# A nanobody at the surface of a PIN domain

The starting design is a 119-residue nanobody that rests all three of its binding loops (CDRs) against its target, a PIN domain-containing protein. All structures and binding outcomes here are computed, and none is measured.

Target: MILEHYVLDTATLLALGGHKQVSGLIHVAGRDPTVRLWVPIVCALEAERDRAGIVDYLGILDVLHTLDADYATVHAVAGLHCRGVPFGVGAAVHVTRPTLQRPDGALITTTDPHAYEGLNVPVMDLNQ

Starting binder: EVQLVESGGGLVQPGGSLRLSCAASGFTFSSSSMSWVRQAPGKGLEWIGRIMLLDYKEYNPSLQSLVTISRDNSKNTLYLQMNSLRAEDTATYYCARNAGADPYKFAYWGQGTTVTVSS

Here is the predicted structure of the unmutated complex.
């Protein structure tokens, strides 16, 4: 079974509960086991800082799979941050890399595609 | 077993339009990312565009104004609409299922359908 891996970035997490296309993504993942939704912990923390209660809400959505930040993640995110890339954007970019868990990478889903300009990663603009 | 079967190719006059179809089976069609790719005689592969989850679309910028990708999930069929065709659009057109997030990596290919643009 080929899994389709998607990343929910900070902007997408902040849109939970009210955004039609974000709700559609959650719904599809609940019906289709080939759709895998990843939440980088850095993005979850950024979302919680800006809107309290997001982390609790993530915990009740069974279709969402959180990704811990190991040192390699922190190092990559810090490097991007020195170039002006926000932590959450950098964390989402880091998840797109091929790994043993995700050998074909992951697609960033976002409501703010401009945040990824110049970063050479595939994005899906949820506002389009 | 994954199957992708293109159809709708043939001879068309310059300036004409054509719609290609790709019948898909053996996987969850509506949630899969799928691409159209073409190969002109004696040339390399050219990615045309793709359709993704929730029917989000991405196109090769050089072709974006000339093509439209769509699908009908009730029929498991992917479509490519081509307009204002030119002799240089003569090629074999393939549908392919993407292997992952990269628009240029493919897990499964169809057999292809040949389009010839000629007087």
């Amino acid at each position: 079974m080929i899994l389709e891996h998607y990343v929910l970035d900070t902007a997408t997490l902040l849109a939970l509960g009210g955004h039609k296309q974000v709700s559609g993504l959650i719904h599809v993942a609940g019906r289709d086991p080939t759709v895998r939704l990843w939440v980088p912990i850095v993005c979850a923390l950024e979302a919680e800082r800006d809107r309290a209660g997001i982390v609790d809400y993530l915990g009740i959505l069974d279709v969402l799979h959180t990704l811990d930040a190991d040192y390699a993640t922190v190092h990559a995110v810090a490097g991007l941050h020195c170039r002006g890339v926000p932590f959450g954007v950098g964390a989402a970019v880091h998840v797109t890399r091929p790994t043993l868990q995700r050998p074909d990478g992951a697609l960033i889903t976002t409501t703010d595609p401009h945040a990824y300009e110049g970063l050479n990663v595939p994005v899906m603009d949820l506002n389009q | 077993e994954v199957q992708l079967v293109e159809s709708g190719g043939g001879l068309v006059q310059p300036g004409g339009s054509l719609r290609l179809s790709c019948a898909a089976s053996g996987f969850t069609f509506s949630s899969s990312s799928m691409s159209w790719v073409r190969q002109a005689p004696g040339k390399g592969l050219e990615w045309i565009g793709r359709i993704m989850l929730l029917d989000y679309k991405e196109y090769n910028p050089s072709l974006q104004s000339l093509v439209t990708i769509s699908r009908d999930n009730s029929k498991n069929t992917l479509y490519l609409q081509m307009n204002s065709l030119r002799a240089e659009d003569t090629a074999t057109y393939y549908c392919a299922r993407n292997a992952g997030a990269d628009p240029y990596k493919f897990a499964y290919w169809g057999q292809g359908t040949t389009v010839t643009v000629s007087s």

Numbering runs sequentially along each chain, without an antibody scheme. In the binder's CDR1, Ser31 hydrogen-bonds to target Asp32. In CDR2, Leu53 lies against target Tyr6, Val28 and Val35, Leu54 meets target Leu25, and Tyr56 lines the target's C-terminal stretch. In CDR3, Arg97 forms a salt bridge with target Glu4, while Ala101 bonds backbone to backbone with target Asp104.

Each mutant is made from, and compared with, the best design so far, called the parent sequence.

## CDR1 and CDR3 beside the acidic residues

Will Ser31His + Arg97Ile let the binder engage the target more strongly? No, less strongly, by prediction. His31 keeps the hydrogen bond to target Asp32 and reaches Val28, but Ile97 trades the salt bridge for nonpolar contact with target Ile2. Binder Ser33 gains hydrogen bonds to target Glu4. The lost charge pair is a plausible cause, though neither edit is tested alone.

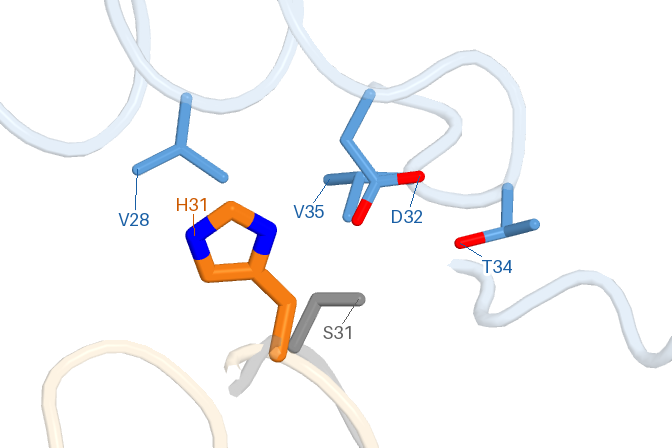
Ser31His, with the old side chain in gray, the new in orange, and target Val28, Asp32, Thr34 and Val35 in blue. These views use one predicted model apiece and draw its polar contacts as dashes; only those that persist from model to model count as bonds in the text.

Does Ala99Asp make a stronger binder, a weaker one, or no change? A weaker predicted binder. Ala99 only grazes target Ile2 and Asp104, whereas aspartate puts a negative charge beside that same Asp104, probably repelling it. Binder Arg97 also loses its salt bridge, and Tyr56 its contacts with target Leu126.

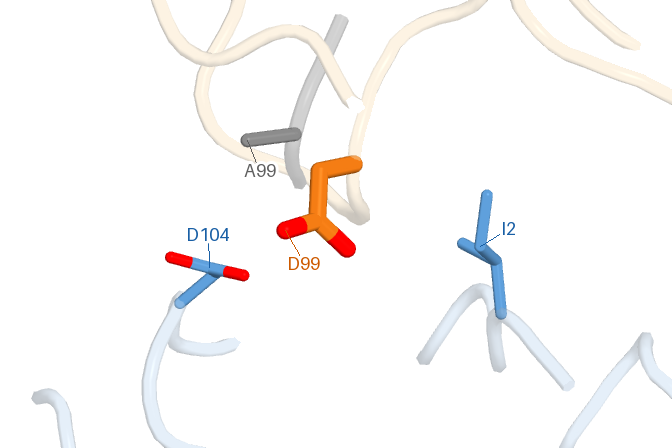
Ala99Asp beside target Ile2 and Asp104.

Does Ala99Gly reduce binding to the target? No, modelled binding holds. Glycine skims the same target residues as alanine, suggesting that the methyl group contributes little. Binder Ser33 gains bonds to target Glu4 without evident benefit, and the parent sequence keeps Ala99.

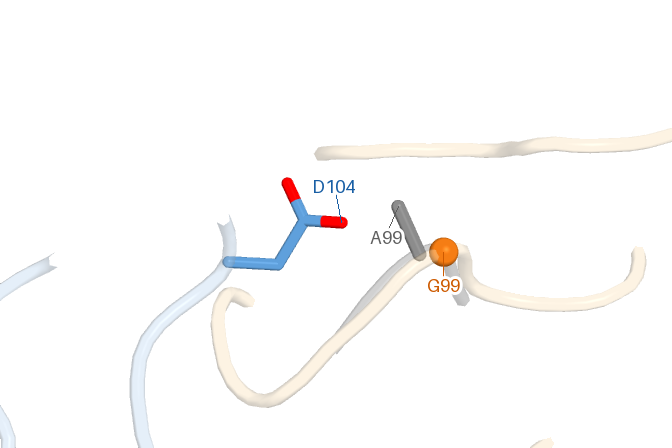
Ala99Gly beside target Asp104.

Does Ser31Tyr + Arg97Trp reduce the binder's affinity? Yes, predicted affinity falls sharply. Bulky aromatics replace the partners of target Asp32 and Glu4. The mutant cannot be placed reliably on the target, so there are no new contacts to interpret.

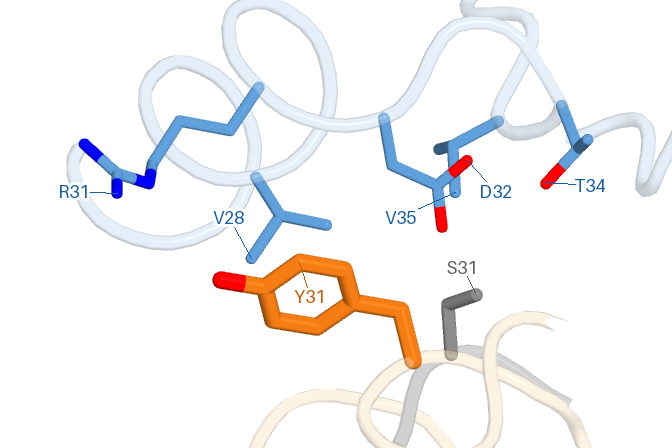
Ser31Tyr with target Val28, Arg31, Asp32, Thr34 and Val35.

Does Ala99Tyr leave affinity intact? No, computed affinity drops. The ring presses against target Ile2 and Asp104, which alanine hardly reaches, but binder Arg97 loses its salt bridge. The added bulk may disturb the loop's seating.

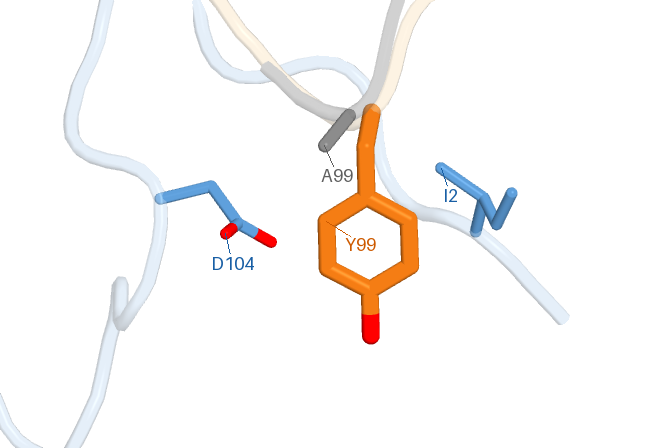
Ala99Tyr beside target Ile2 and Asp104.

Is it true that Ala99Asn and the parent sequence bind about equally? No, the mutant is predicted to bind worse. Asparagine turns a faint contact with target Asp104 into a hydrogen bond, while binder Leu54 leaves target Leu25. All three larger residues tried at 99 fare worse, suggesting a size limit. The starting design remains the parent sequence.

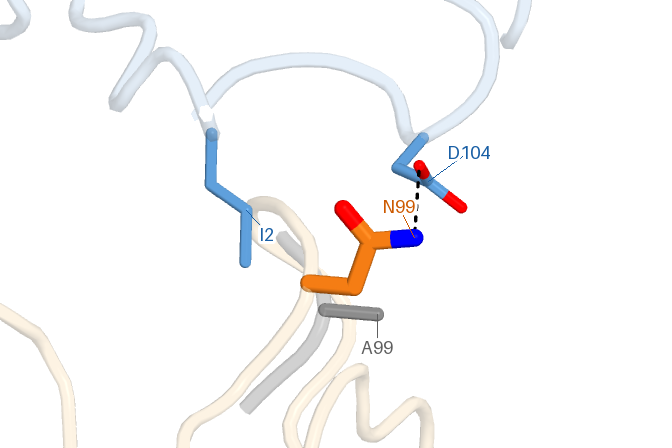
Ala99Asn beside target Ile2 and Asp104.

## Around CDR2, the helix and the C-terminal stretch

Will Met52Ile let the binder engage the target more strongly? Yes, more strongly, as modelled. Met52 only brushes target Leu107 and Met124, while Ile52 settles against Met124. Binder Leu54 also reaches that methionine, and Ser33 bonds to target Glu4. A shorter, less flexible side chain may fit this nonpolar surface better. Ile52 enters the parent sequence.

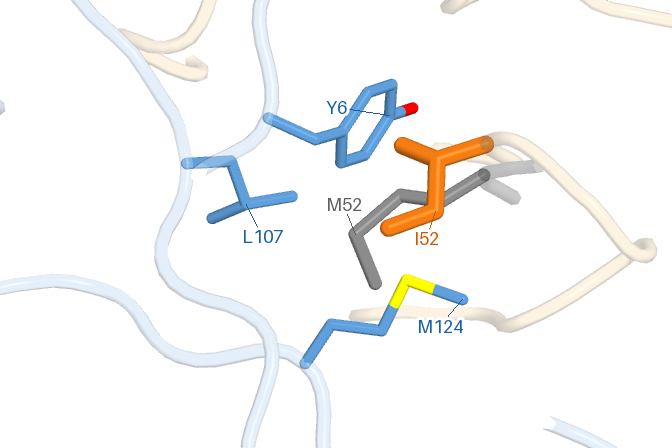
Met52Ile with target Tyr6, Leu107 and Met124.

Is Tyr56Ile + Arg97Trp a stronger binder, a weaker one, or unchanged? A much weaker predicted binder. Ile56 still touches target Met124, Leu126 and Gln128 but loses tyrosine's hydrogen bonds to the backbone of the latter two. Trp97 retains contact with target Ile2 but cannot form the salt bridge, and binder Ser33 also releases target Glu4. Either edit could be responsible.

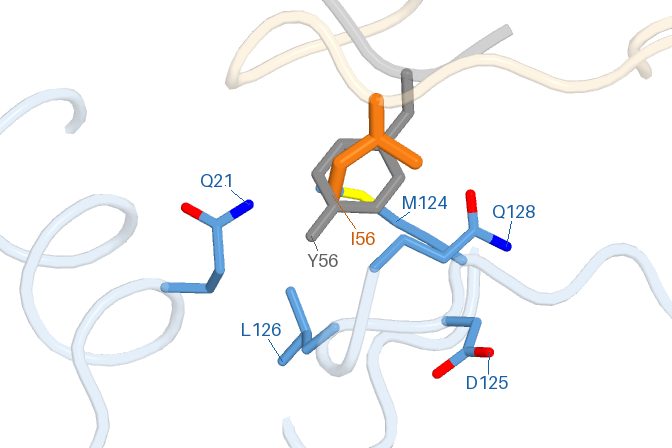
Tyr56Ile with target Gln21, Met124, Asp125, Leu126 and Gln128.

Does Leu54Phe + Ala101Ser reduce binding? Yes, it greatly reduces computed binding. Leu54 now touches target Gly24 and Met124, whereas Phe54 leaves Met124 and spreads over target Gln21, Gly24, Leu25 and Val28. Ser101 bonds to the backbone of target His5, giving up alanine's bond to Asp104 and contact with Leu107. Wider helix coverage apparently fails to offset these losses, though the edits' effects cannot be separated.

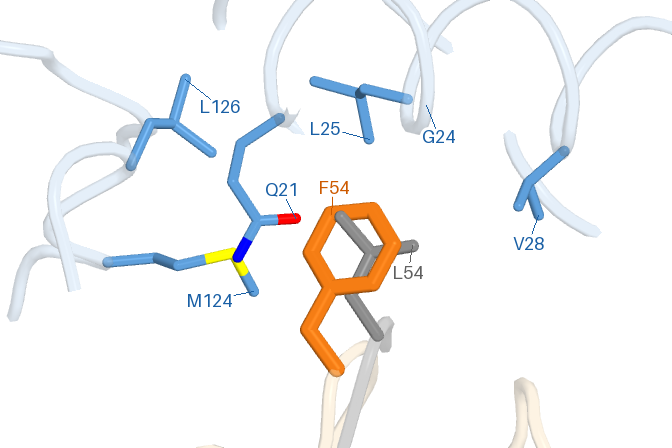
Leu54Phe with target Gln21, Gly24, Leu25, Val28, Met124 and Leu126.

Does Leu54Ile lower the binder's affinity? Yes, predicted affinity is far lower. Ile54 keeps target Gly24 and Met124 and adds Gln21, but its neighbours shift. Binder Leu53 exchanges target Val35 for Met124, and binder Tyr56 moves a hydrogen bond from the backbone of target Leu126 to Asp125. Branching nearer the backbone may reposition the loop, although these contacts hardly explain so large a loss.

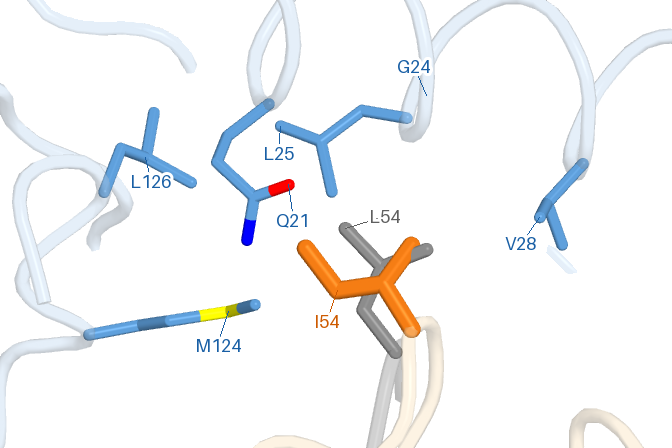
Leu54Ile with target Gln21, Gly24, Leu25, Val28, Met124 and Leu126.

## CDR3 and the target's N-terminus

Does Arg97Pro leave affinity intact? No, expected affinity drops steeply. Arginine lies against target Ile2 and pairs with Glu4, while the mutant yields no dependable bound structure. Proline removes the charge and restricts the backbone, and either change could matter.

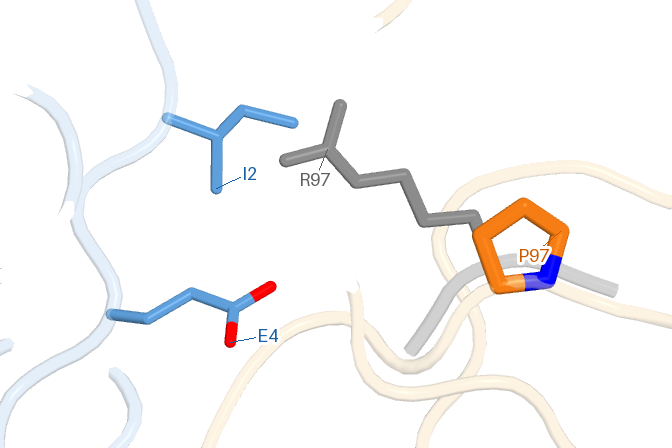
Arg97Pro with target Ile2 and Glu4.

Is it true that Ala107Ser and the parent sequence bind about equally? No, the mutant is predicted to bind far worse. Binder Ala107 grazes target Ile2, and serine makes no lasting contact. Despite new contacts elsewhere, binder Ser33 and Ala101 lose their bonds to target Glu4 and Asp104, respectively. The effect seems indirect, perhaps through CDR3's shape.

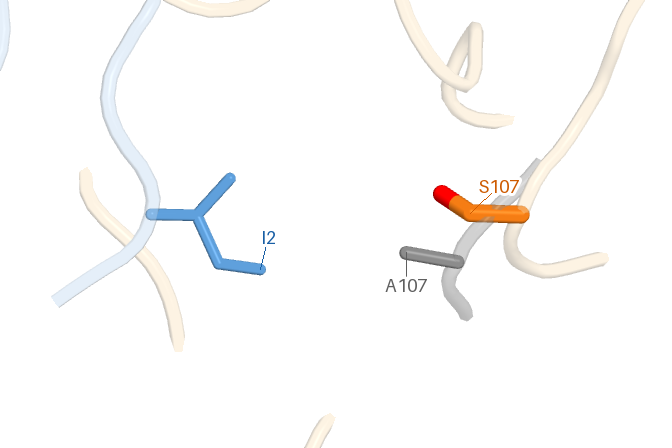
Ala107Ser near target Ile2.

## CDR2 and CDR1 across the strands and helix

Will Leu53Ile let the binder engage the target more strongly? Yes, more strongly, by prediction. Ile53 keeps leucine's contacts with target Tyr6, Val28 and Val35 and adds Leu25 and Met124. Its shape seems to fill the hydrophobic patch between helix and strands more completely. It joins Ile52 in the parent sequence.

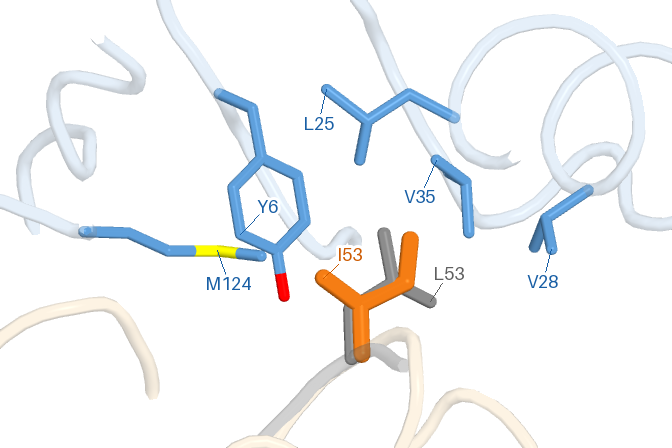
Leu53Ile with target Tyr6, Leu25, Val28, Val35 and Met124.

Does Ser32Ala + Ile52Val give a stronger binder, a weaker one, or no change? A stronger predicted binder. Binder residue 32 scarcely meets target Glu4 in either form, while residue 52 switches from target Met124 to Leu107. Binder Tyr56 gains contact with target Asp125 but loses its bonds to the target backbone. The smaller valine may sit better beside Ile53, but neither edit can be credited alone. Both are carried forward.

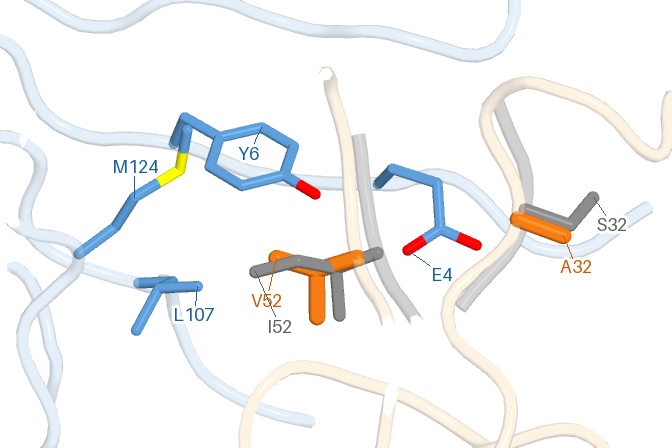
Ser32Ala + Ile52Val with target Glu4, Tyr6, Leu107 and Met124.

Does Ser31Met + Tyr56Asn reduce binding? Yes, modelled binding falls greatly. Met31 replaces the hydrogen bond to target Asp32 with packing against Val28, Asp32 and Val35. Asn56 keeps target Met124 and bonds to the Asp125 backbone but loses Gln128. Binder Ile53 also loses a backbone bond to target Tyr6. Removing the serine's bond, the aromatic ring or both may be the cause, and neither edit is kept.

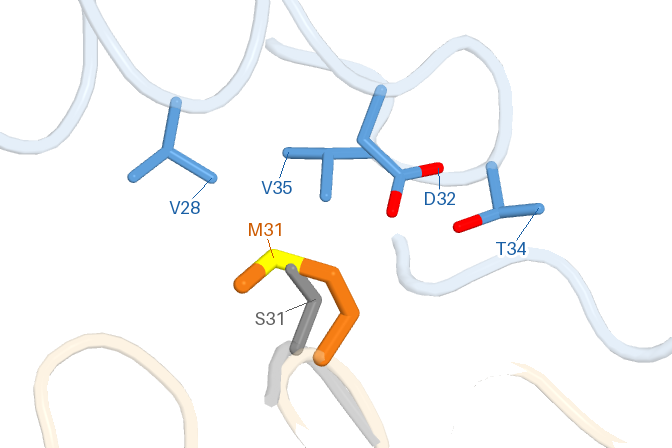
Ser31Met with target Val28, Asp32, Thr34 and Val35.

## The whole interface

The best design carries Ser32Ala + Met52Val + Leu53Ile. It is predicted to bind far better than the start, with a confidently modelled interface.

Final binder: EVQLVESGGGLVQPGGSLRLSCAASGFTFSSASMSWVRQAPGKGLEWIGRIVILDYKEYNPSLQSLVTISRDNSKNTLYLQMNSLRAEDTATYYCARNAGADPYKFAYWGQGTTVTVSS

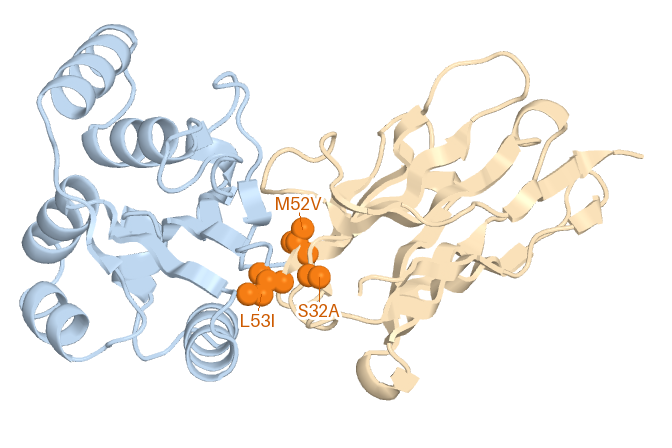
The final complex, with the target pale blue, the binder pale orange and the side chains changed from the start as orange spheres.

The predictions favor compact, branched hydrophobic residues in CDR2: valine at 52 against target Leu107, isoleucine at 53 in the patch around target Tyr6, and leucine at 54 along the helix. Beside them, an aromatic Tyr56 covers the target's C-terminal stretch.

Around this core, they favor polar partners for the acidic residues: binder Ser31 for target Asp32, and binder Ser33 and a positive Arg97 for target Glu4. Binder Ala101 supplies a backbone bond to target Asp104. Support for Ser31, Tyr56 and Ala101 comes from contacts and paired edits, and for Ser33 from contacts alone.

On the binder, the predictions disfavor removing Arg97, exceeding alanine's size at 99, and placing isoleucine at 54 or serine at 107. Even conservative swaps depend on location, since leucine to isoleucine improves predicted binding at 53 and sharply weakens it at 54.